Student: The target is ribosome hibernation promotion factor from Listeria monocytogenes serotype 1/2a: MLKYNIRGENIEVTEPIRDYVEKKIDKLERYFTETPDANVHVNLKVYSDKNAKVEVTIPLPNLVLRAEETSGDLYASIDLIVDKLERQIRKHKTKVNRKFRDKGAERDYFAYSDVNGSTPPEENEGDFDLEIVRTKQFSLKPMDSEEAVLQMNLLGHSFYVYTDAETNGTNIVYSRKDGKYGLIETN

The starting design is a 79-residue minibinder: GRAALEAEEARLIEMVSLVSAAIQSASNFLRRLDNGEVKGLSEGEVQDIVSTIADILQQLLFAEDRLEDELDALQRALQ

A model of the two together, with the target as the first chain:
């Protein structure tokens, strides 16, 4: 089932706003073979010029659905977001409806996130992919979290995947927006 | 030679496994954030971290797809 996390920056998320967001995004359920257990993150932000930004993020097992829109009309922005999300779902029907990470069995898509139709097509091709695959953001050699942070900073990356020397688990260190570091551990 | 290609295949398999495990860890962390299981964070901090982790997850999923494409191509060359 879709679970909503709706938050506001400089705007009160009133019951009418919450109801509108949920009602509009709930209509996307028709495009799933089976409605996923997914969290819908909605961030509403109002700027000093009275423009409102709407961001929606829905992490799925094989794909992250994301859309944002800024305009002077919050409700119009929500409508546009839903249109963008619908296009992403239609474009990537196989990945959207795959409930488990069964990798290696089927390859319907190459790098979806940037190809066509669901979000701005082709705008983010190539360069981003190359950075991820060809950089040293991944380490097969064991290390601890302090070393991982040093490597991340030395290489100029915003996150770093490594094997933890004590647990042999796969961990991620990352830079937070407030300048602190985060650690994601295998549980 | 063939031995070099087989060594690269083993390396790619290990990299795909590492990235897949990272995706699972990041996904579980997002679930814990959404469920309020991560304490000591303000509402704004949670929003920022969720956005950051979602971005990382998107990059990891993309990297996984590219690595699998390379592995598939290499495996076809080994046939």
């Amino acid at each position: 089932m879709l679970k909503y996390n709706i938050r506001g920056e400089n705007i009160e998320v009133t019951e009418p706003i919450r109801d509108y967001v949920e009602k509009k995004i709930d209509k996307l359920e028709r495009y799933f073979t089976e409605t996923p257990d997914a969290n819908v993150h909605v961030n509403l932000k109002v700027y000093s010029d009275k423009n409102a930004k709407v961001e929606v993020t829905i992490p799925l097992p094989n794909l992250v659905l994301r859309a944002e829109e800024t305009s002077g009309d919050l409700y119009a922005s929500i409508d546009l977001i839903v249109d963008k999300l619908e296009r992403q779902i239609r474009k990537h029907k196989t990945k959207v409806n795959r409930k488990f990470r069964d990798k290696g069995a089927e390859r319907d898509y190459f790098a979806y996130s940037d190809v066509n139709g669901s979000t701005p097509p082709e705008e983010n091709e190539g360069d981003f992919d190359l950075e991820i695959v060809r950089t040293k953001q991944f380490s097969l050699k064991p290390m601890d979290s302090e070393e991982a942070v040093l490597q991340m900073n030395l290489l100029g990356h915003s996150f770093y995947v490594y094997t933890d020397a004590e647990t042999n688990g796969t961990n991620i260190v990352y830079s937070r927006k407030d300048g602190k570091y985060g650690l994601i551990e295998t549980n | 030679g063939r031995a070099a290609l087989e060594a690269e295949e083993a390396r790619l398999i290990e990299m795909v496994s590492l990235v897949s495990a990272a995706i699972q860890s990041a996904s579980n962390f997002l679930r814990r954030l959404d469920n309020g299981e991560v304490k000591g964070l303000s509402e704004g901090e949670v929003q920022d971290i969720v956005s950051t982790i979602a971005d990382i997850l998107q990059q990891l999923l993309f990297a996984e797809d590219r690595l699998e494409d390379e592995l598939d191509a290499l495996q076809r060359a080994l046939q």

Where do they meet?

Tutor: The binder's two helices cover a hydrophobic surface that includes target F138, L140, F159, V161, Y174 and I184, and also reach polar target residues such as N39 and H41. All structures and binding outcomes here come from computation, not experiment. Each trial alters the best design so far, called the reference.

Student: Binder E64, in helix 2, forms salt bridges with target R101 and K103. Hypothetically, would E64R make binding worse or better?

Tutor: Better, by prediction, so it becomes the reference. R64 hydrogen-bonds to target N62, the pose shifts, and binder S51 reaches target R66. The new arrangement may outweigh the lost bridges.

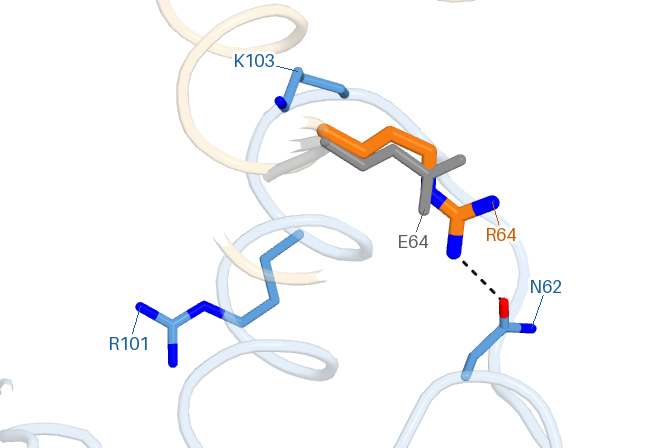
E64R, with the old side chain gray, the new one orange, and target N62, R101 and K103 blue. The close-ups each come from a single predicted structure, whose polar contacts are dashed; the discussion ignores those that don't recur across predictions.

Student: A21, in helix 1, rests against target T170. Is A21S expected to enhance or reduce affinity?

Tutor: It is expected to do neither, so the reference stays. Serine keeps that contact, probably because it is similarly small.

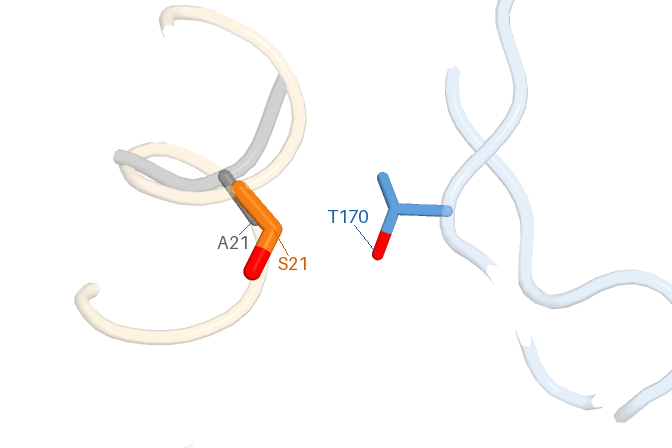
A21S beside target T170.

Student: In helix 1, R11 has no steady partner and E14 touches target L140. What is the net effect of R11Y with E14A?

Tutor: No net effect is predicted, and neither is kept. Y11 meets target R134 and L140, and A14 still touches L140, so added contact need not mean a gain.

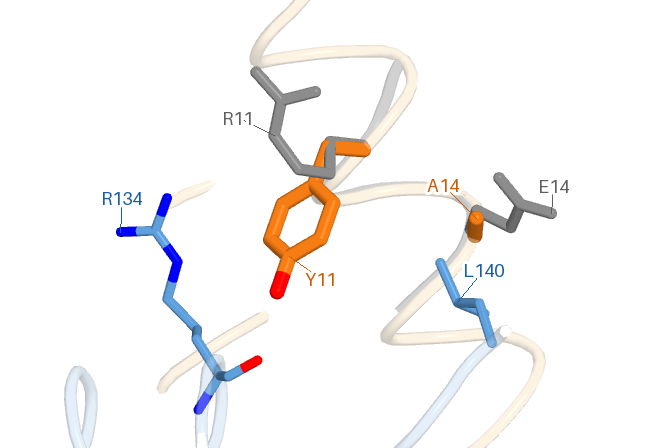
R11Y and E14A with target R134 and L140.

Student: Binder F29 touches target I184, V50 touches target H41, and E70 pairs with target R134. Is the F29Y, V50I, E70A version a better binder?

Tutor: Yes, it is predicted to be, and it becomes the reference. Y29 stays on I184, I50 reaches target T57 as well as H41, and A70 has no steady partner. The larger isoleucine may fill space better, but no change is isolated.

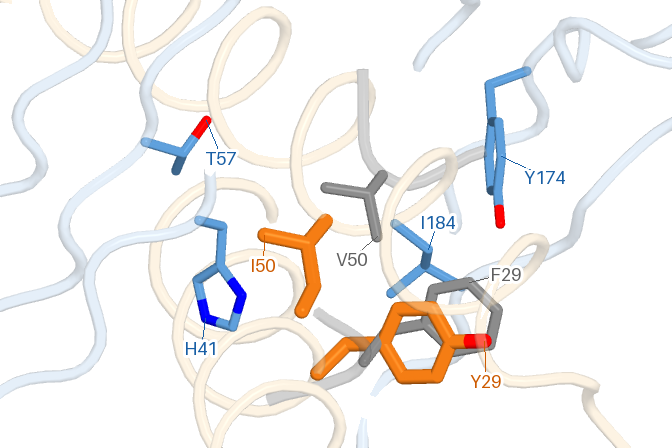
F29Y and V50I with target H41, T57, Y174 and I184.

Student: Binder L30 lies against target P59 and V64, D55 pairs with target R66, and A63 grazes target F138. Would L30W, D55K and A63I make binding worse or better?

Tutor: Far worse, in the model. The pose shifts, W30 meets target H41, T57 and P59, and I63 meets target I132 and F138. K55 sits near target R66 and K177, so charge repulsion and bulk may both contribute.

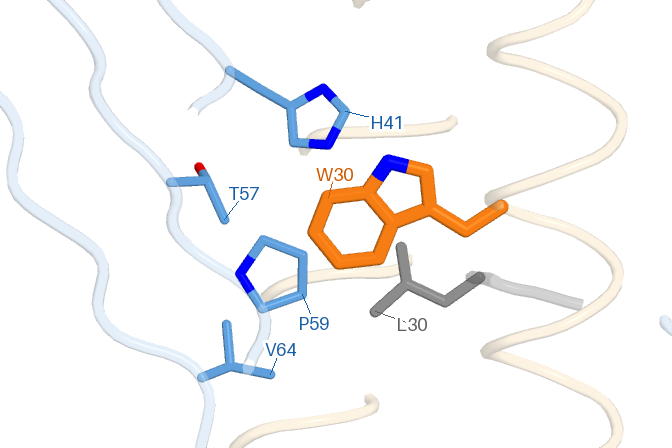
L30W among target H41, T57, P59 and V64.

Student: Binder S25 hydrogen-bonds to target T186, while Q47 touches target R7 and bonds to H41 and N43. Should S25G with Q47W enhance or reduce affinity?

Tutor: It is expected to reduce it slightly. W47 spreads across target N5, R7 and H41 through N43, while G25 hardly reaches the target. The extra packing may not repay the lost hydrogen bonds, and glycine can loosen a helix.

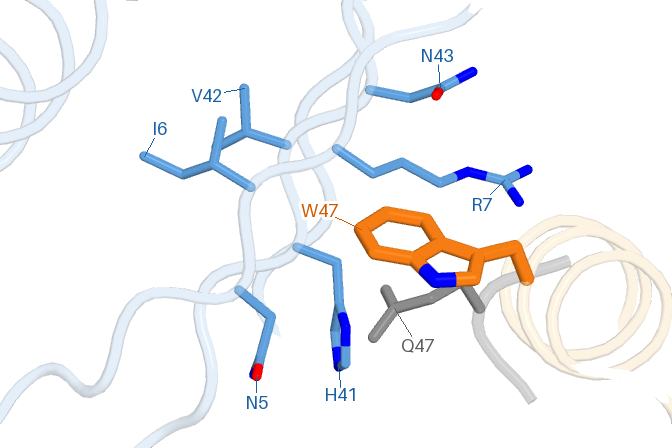
Q47W with target N5, R7, H41 and N43.

Student: Binder D34 hydrogen-bonds to target N39 and H41, and binder S51 to target E55 and R66. What is the net effect of D34N with S51D?

Tutor: A predicted loss in binding. In a shifted pose, N34 keeps H41 but loses N39, and D51 lies near the negative E55. Either could be costly.

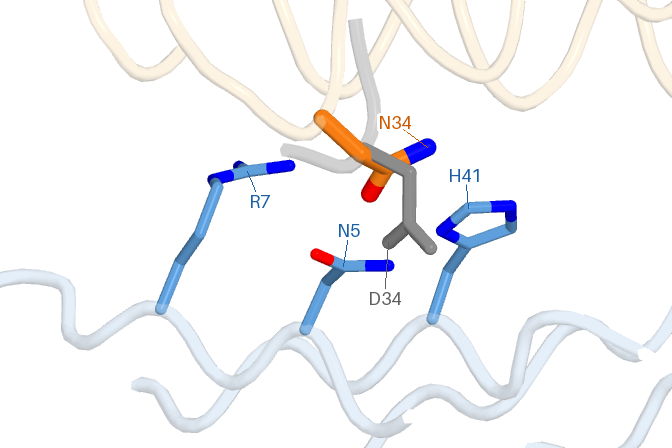
D34N near target N5, R7 and H41, with the old binder laid onto the new pose.

Student: Binder D34 and Q47 both hydrogen-bond to target H41. Does the D34T, Q47S version bind better than the reference?

Tutor: No, they are predicted to be on par. The pose shifts, T34 rests on target H41 and P59, and S47 bonds to target E55, perhaps offsetting the lost bonds. The reference stays.

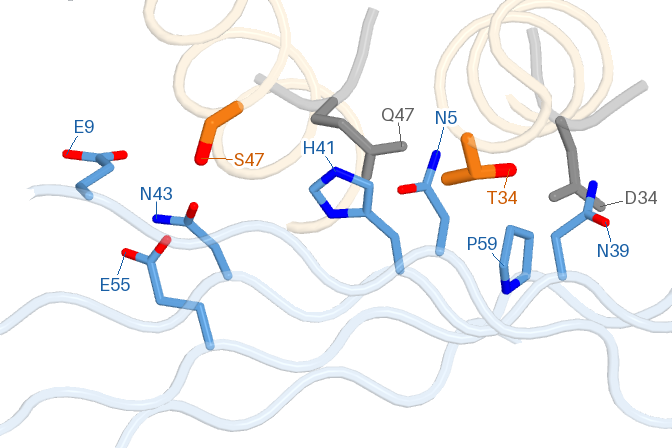
D34T and Q47S with target N39, H41, E55 and P59.

Student: In helix 2, S51 bonds to target E55 and R66, while F62 has no steady partner. Would S51R with F62Y be worse or better?

Tutor: Far worse, as modelled, with a shifted pose. R51 forms salt bridges with target E55 and E68 but approaches the target's positive K53, R66 and K177. Y62 bonds to target N124. Repulsion around R51 is plausible, though not isolated.

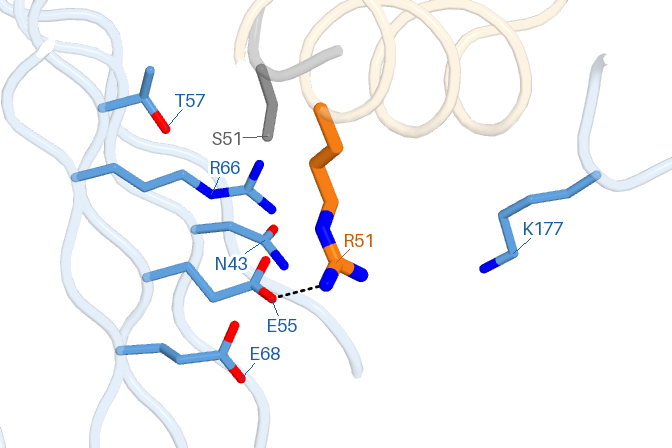
S51R among target E55, R66, E68 and K177.

Student: Binder L18 nestles against target L140, V161 and T170, G44 grazes target R7, and I53 touches target Y174 and I184. Should L18Y, G44D and I53Q enhance or reduce affinity?

Tutor: A large reduction is expected. The binder sits differently, with Y18 by target Y174, R176 and K177, D44 paired with R7, and Q53 on target L130. Replacing two aliphatic side chains probably undermines the original fit.

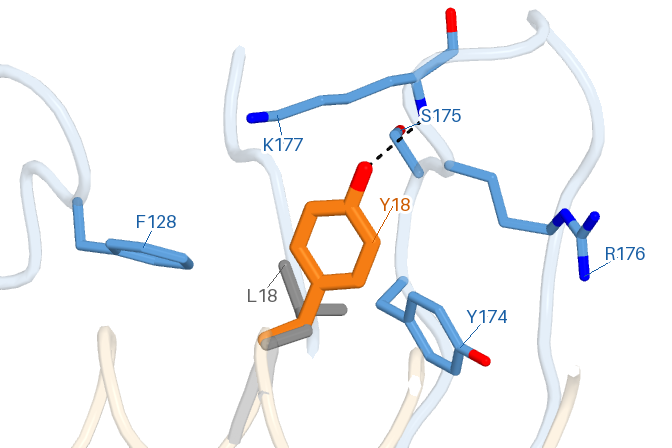
L18Y near target Y174, R176 and K177, with the old binder laid onto the new pose.

Student: V19, in helix 1, touches target F138. What is the net effect of V19I?

Tutor: None is predicted, so valine stays. Isoleucine meets the same ring, which apparently accepts either branched side chain.

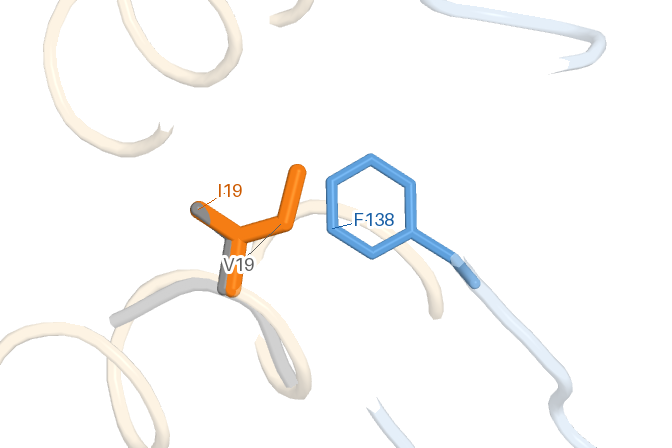
V19I beside target F138.

Student: I49, in helix 2, only brushes target Y174 and R176. Is the I49Q version a better binder?

Tutor: No, it is computed to be on par and is not kept. Q49 hydrogen-bonds to Y174, perhaps just repaying the cost of displacing water.

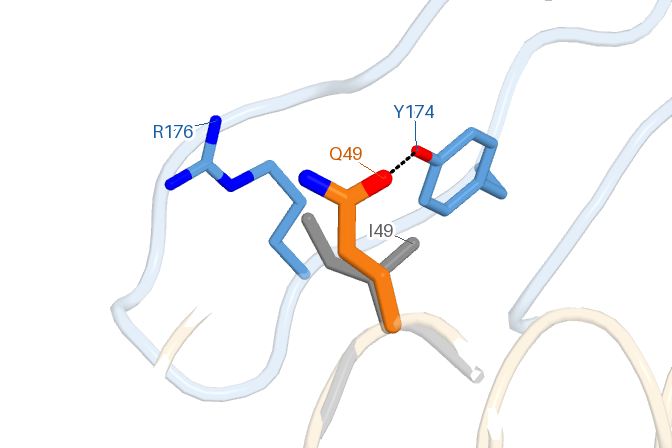
I49Q with target Y174 and R176.

Student: Q59, in helix 2, lies against target F159. Would Q59M make binding worse or better?

Tutor: Neither, by prediction, so glutamine stays. Methionine touches the same ring, suggesting that either long side chain serves.

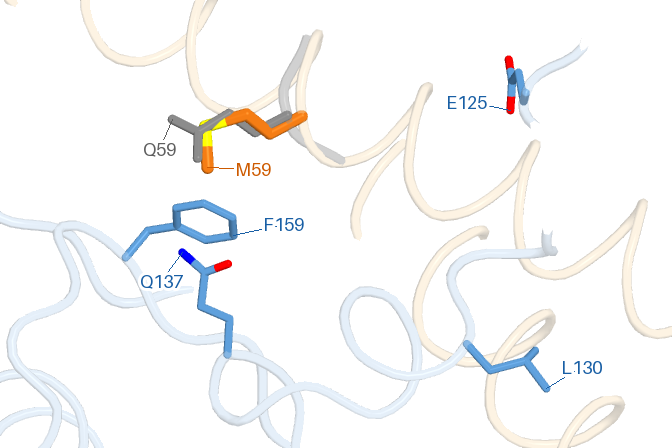
Q59M near target Q137 and F159.

Student: Binder I49 still skims target Y174 and R176, and binder D72 has no steady partner. Should I49E with D72A enhance or reduce affinity?

Tutor: It is expected to enhance it, and this becomes the reference. E49 touches and hydrogen-bonds to Y174, while A72 has no steady contact. Glutamine makes that bond without a gain, so negative charge near target R176 might matter, but so might D72A.

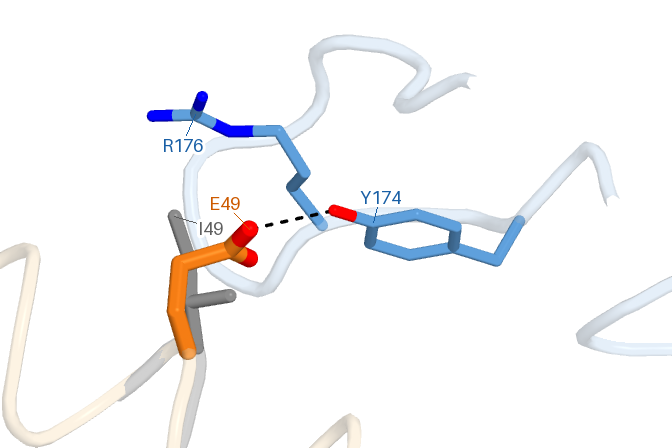
I49E with target Y174 and R176.

Student: Binder S51 now bonds to target E55, R66 and K177. Also in helix 2, L57 touches target V64 and F62 lacks a steady partner. What is the net effect of S51D, L57K and F62E?

Tutor: A large predicted loss, with a shifted pose. D51 pairs with K177 but loses E55, K57 still touches V64 and bonds to the target's L60 backbone, and E62 stays unengaged. Putting charge into a hydrophobic contact and disturbing serine's bonds may both hurt.

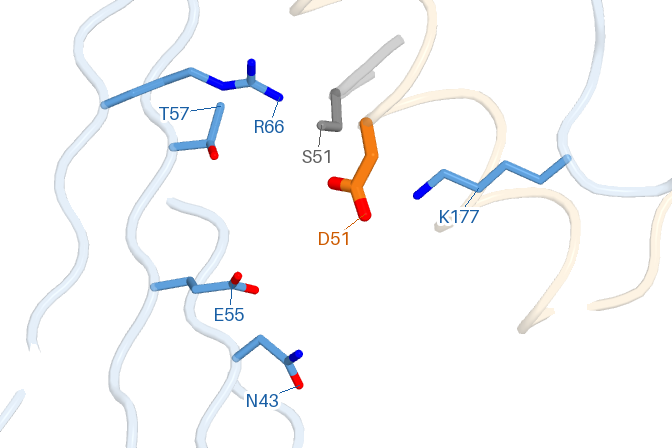
S51D among target E55, R66 and K177.

Student: A26, in helix 1, scarcely reaches target I172 and I184. Is the A26M version a better binder?

Tutor: No, it is predicted to be slightly poorer. Methionine sits against both, so the contacts don't explain the loss, though space may be tight.

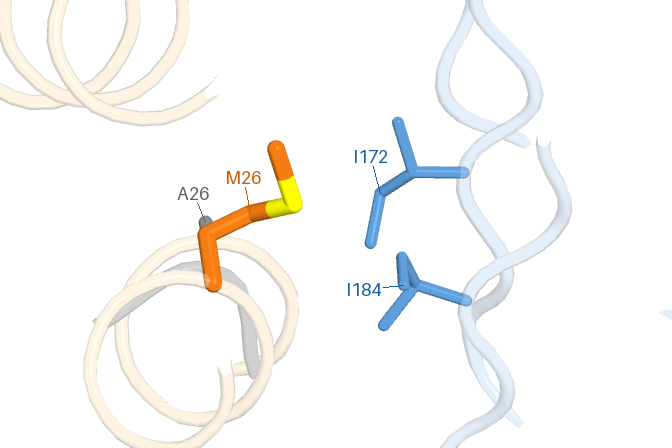
A26M with target I172 and I184.

Student: Given binder S51's bonds to target E55, R66 and K177, would S51Q be worse or better?

Tutor: Neither, in the model, so serine stays. Q51 bonds to target T57, R66 and the H41 backbone. A neutral polar group seems to suit this patch of mixed charges.

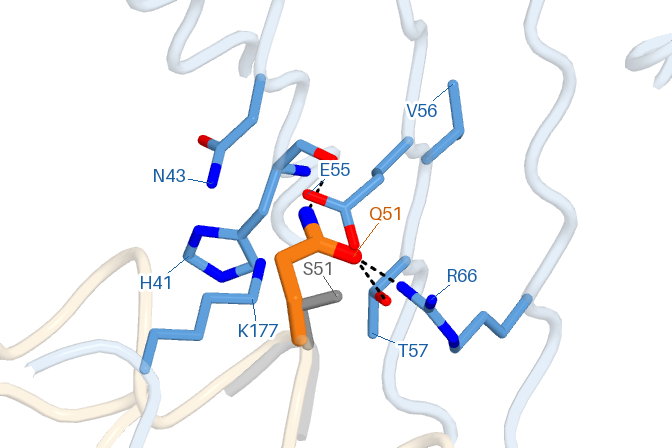
S51Q among target H41, E55, T57 and R66.

Student: Binder E14 touches target L140, A22 touches target V161 and I172, and I50 touches target H41 and T57. Should E14V, A22M and I50S enhance or reduce affinity?

Tutor: A large reduction is expected. No reliable placement emerges, so the new contacts are unknown. Methionine may crowd a snug site, and serine may give up useful packing.

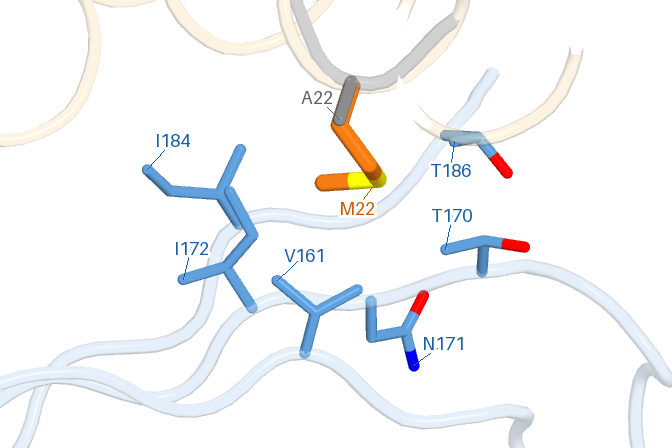
A22M near target V161 and I172, with the old binder laid onto the new pose.

Student: Which design is best overall?

Tutor: The one carrying E64R, F29Y, V50I, E70A, I49E and D72A. It has a confidently modelled interface and is predicted to bind far better than the start: GRAALEAEEARLIEMVSLVSAAIQSASNYLRRLDNGEVKGLSEGEVQDEISTIADILQQLLFARDRLEDALAALQRALQ

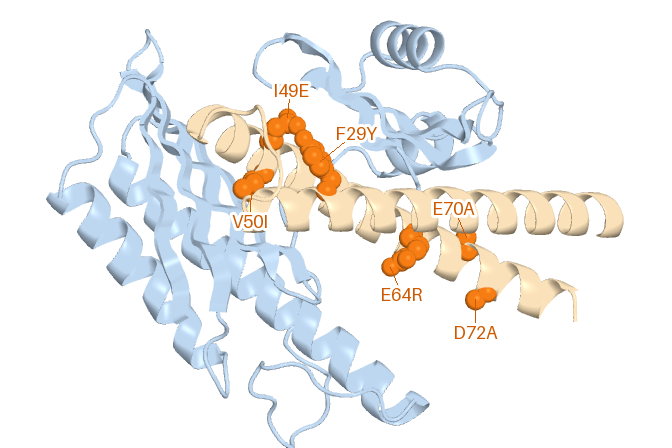
The final complex, with the target pale blue, the binder pale orange, and side chains that differ from the start as orange spheres.

Student: What does this target want from a binder?

Tutor: The predictions favor a hydrophobic face, with binder M15, L18, V19, I53, I56 and L60 covering target F138, L140, F159, V161 and Y174. Binder Y29 meets target I184, binder L30 and L57 meet target V64, and binder I50 meets target H41 and T57. Alanine appears to suit binder positions 22 and 26.

Around that face, they favor hydrogen-bonding side chains at binder 34 and 47, a neutral polar one at 51, acidic ones at 49 and 55, and arginine over glutamate at 64. They disfavor charge at 51, lysine at 55 or 57, extra bulk at 18, 22, 26 or 30, and polar replacements at 50 or 53. Most of these preferences come from grouped changes, so each alone remains tentative.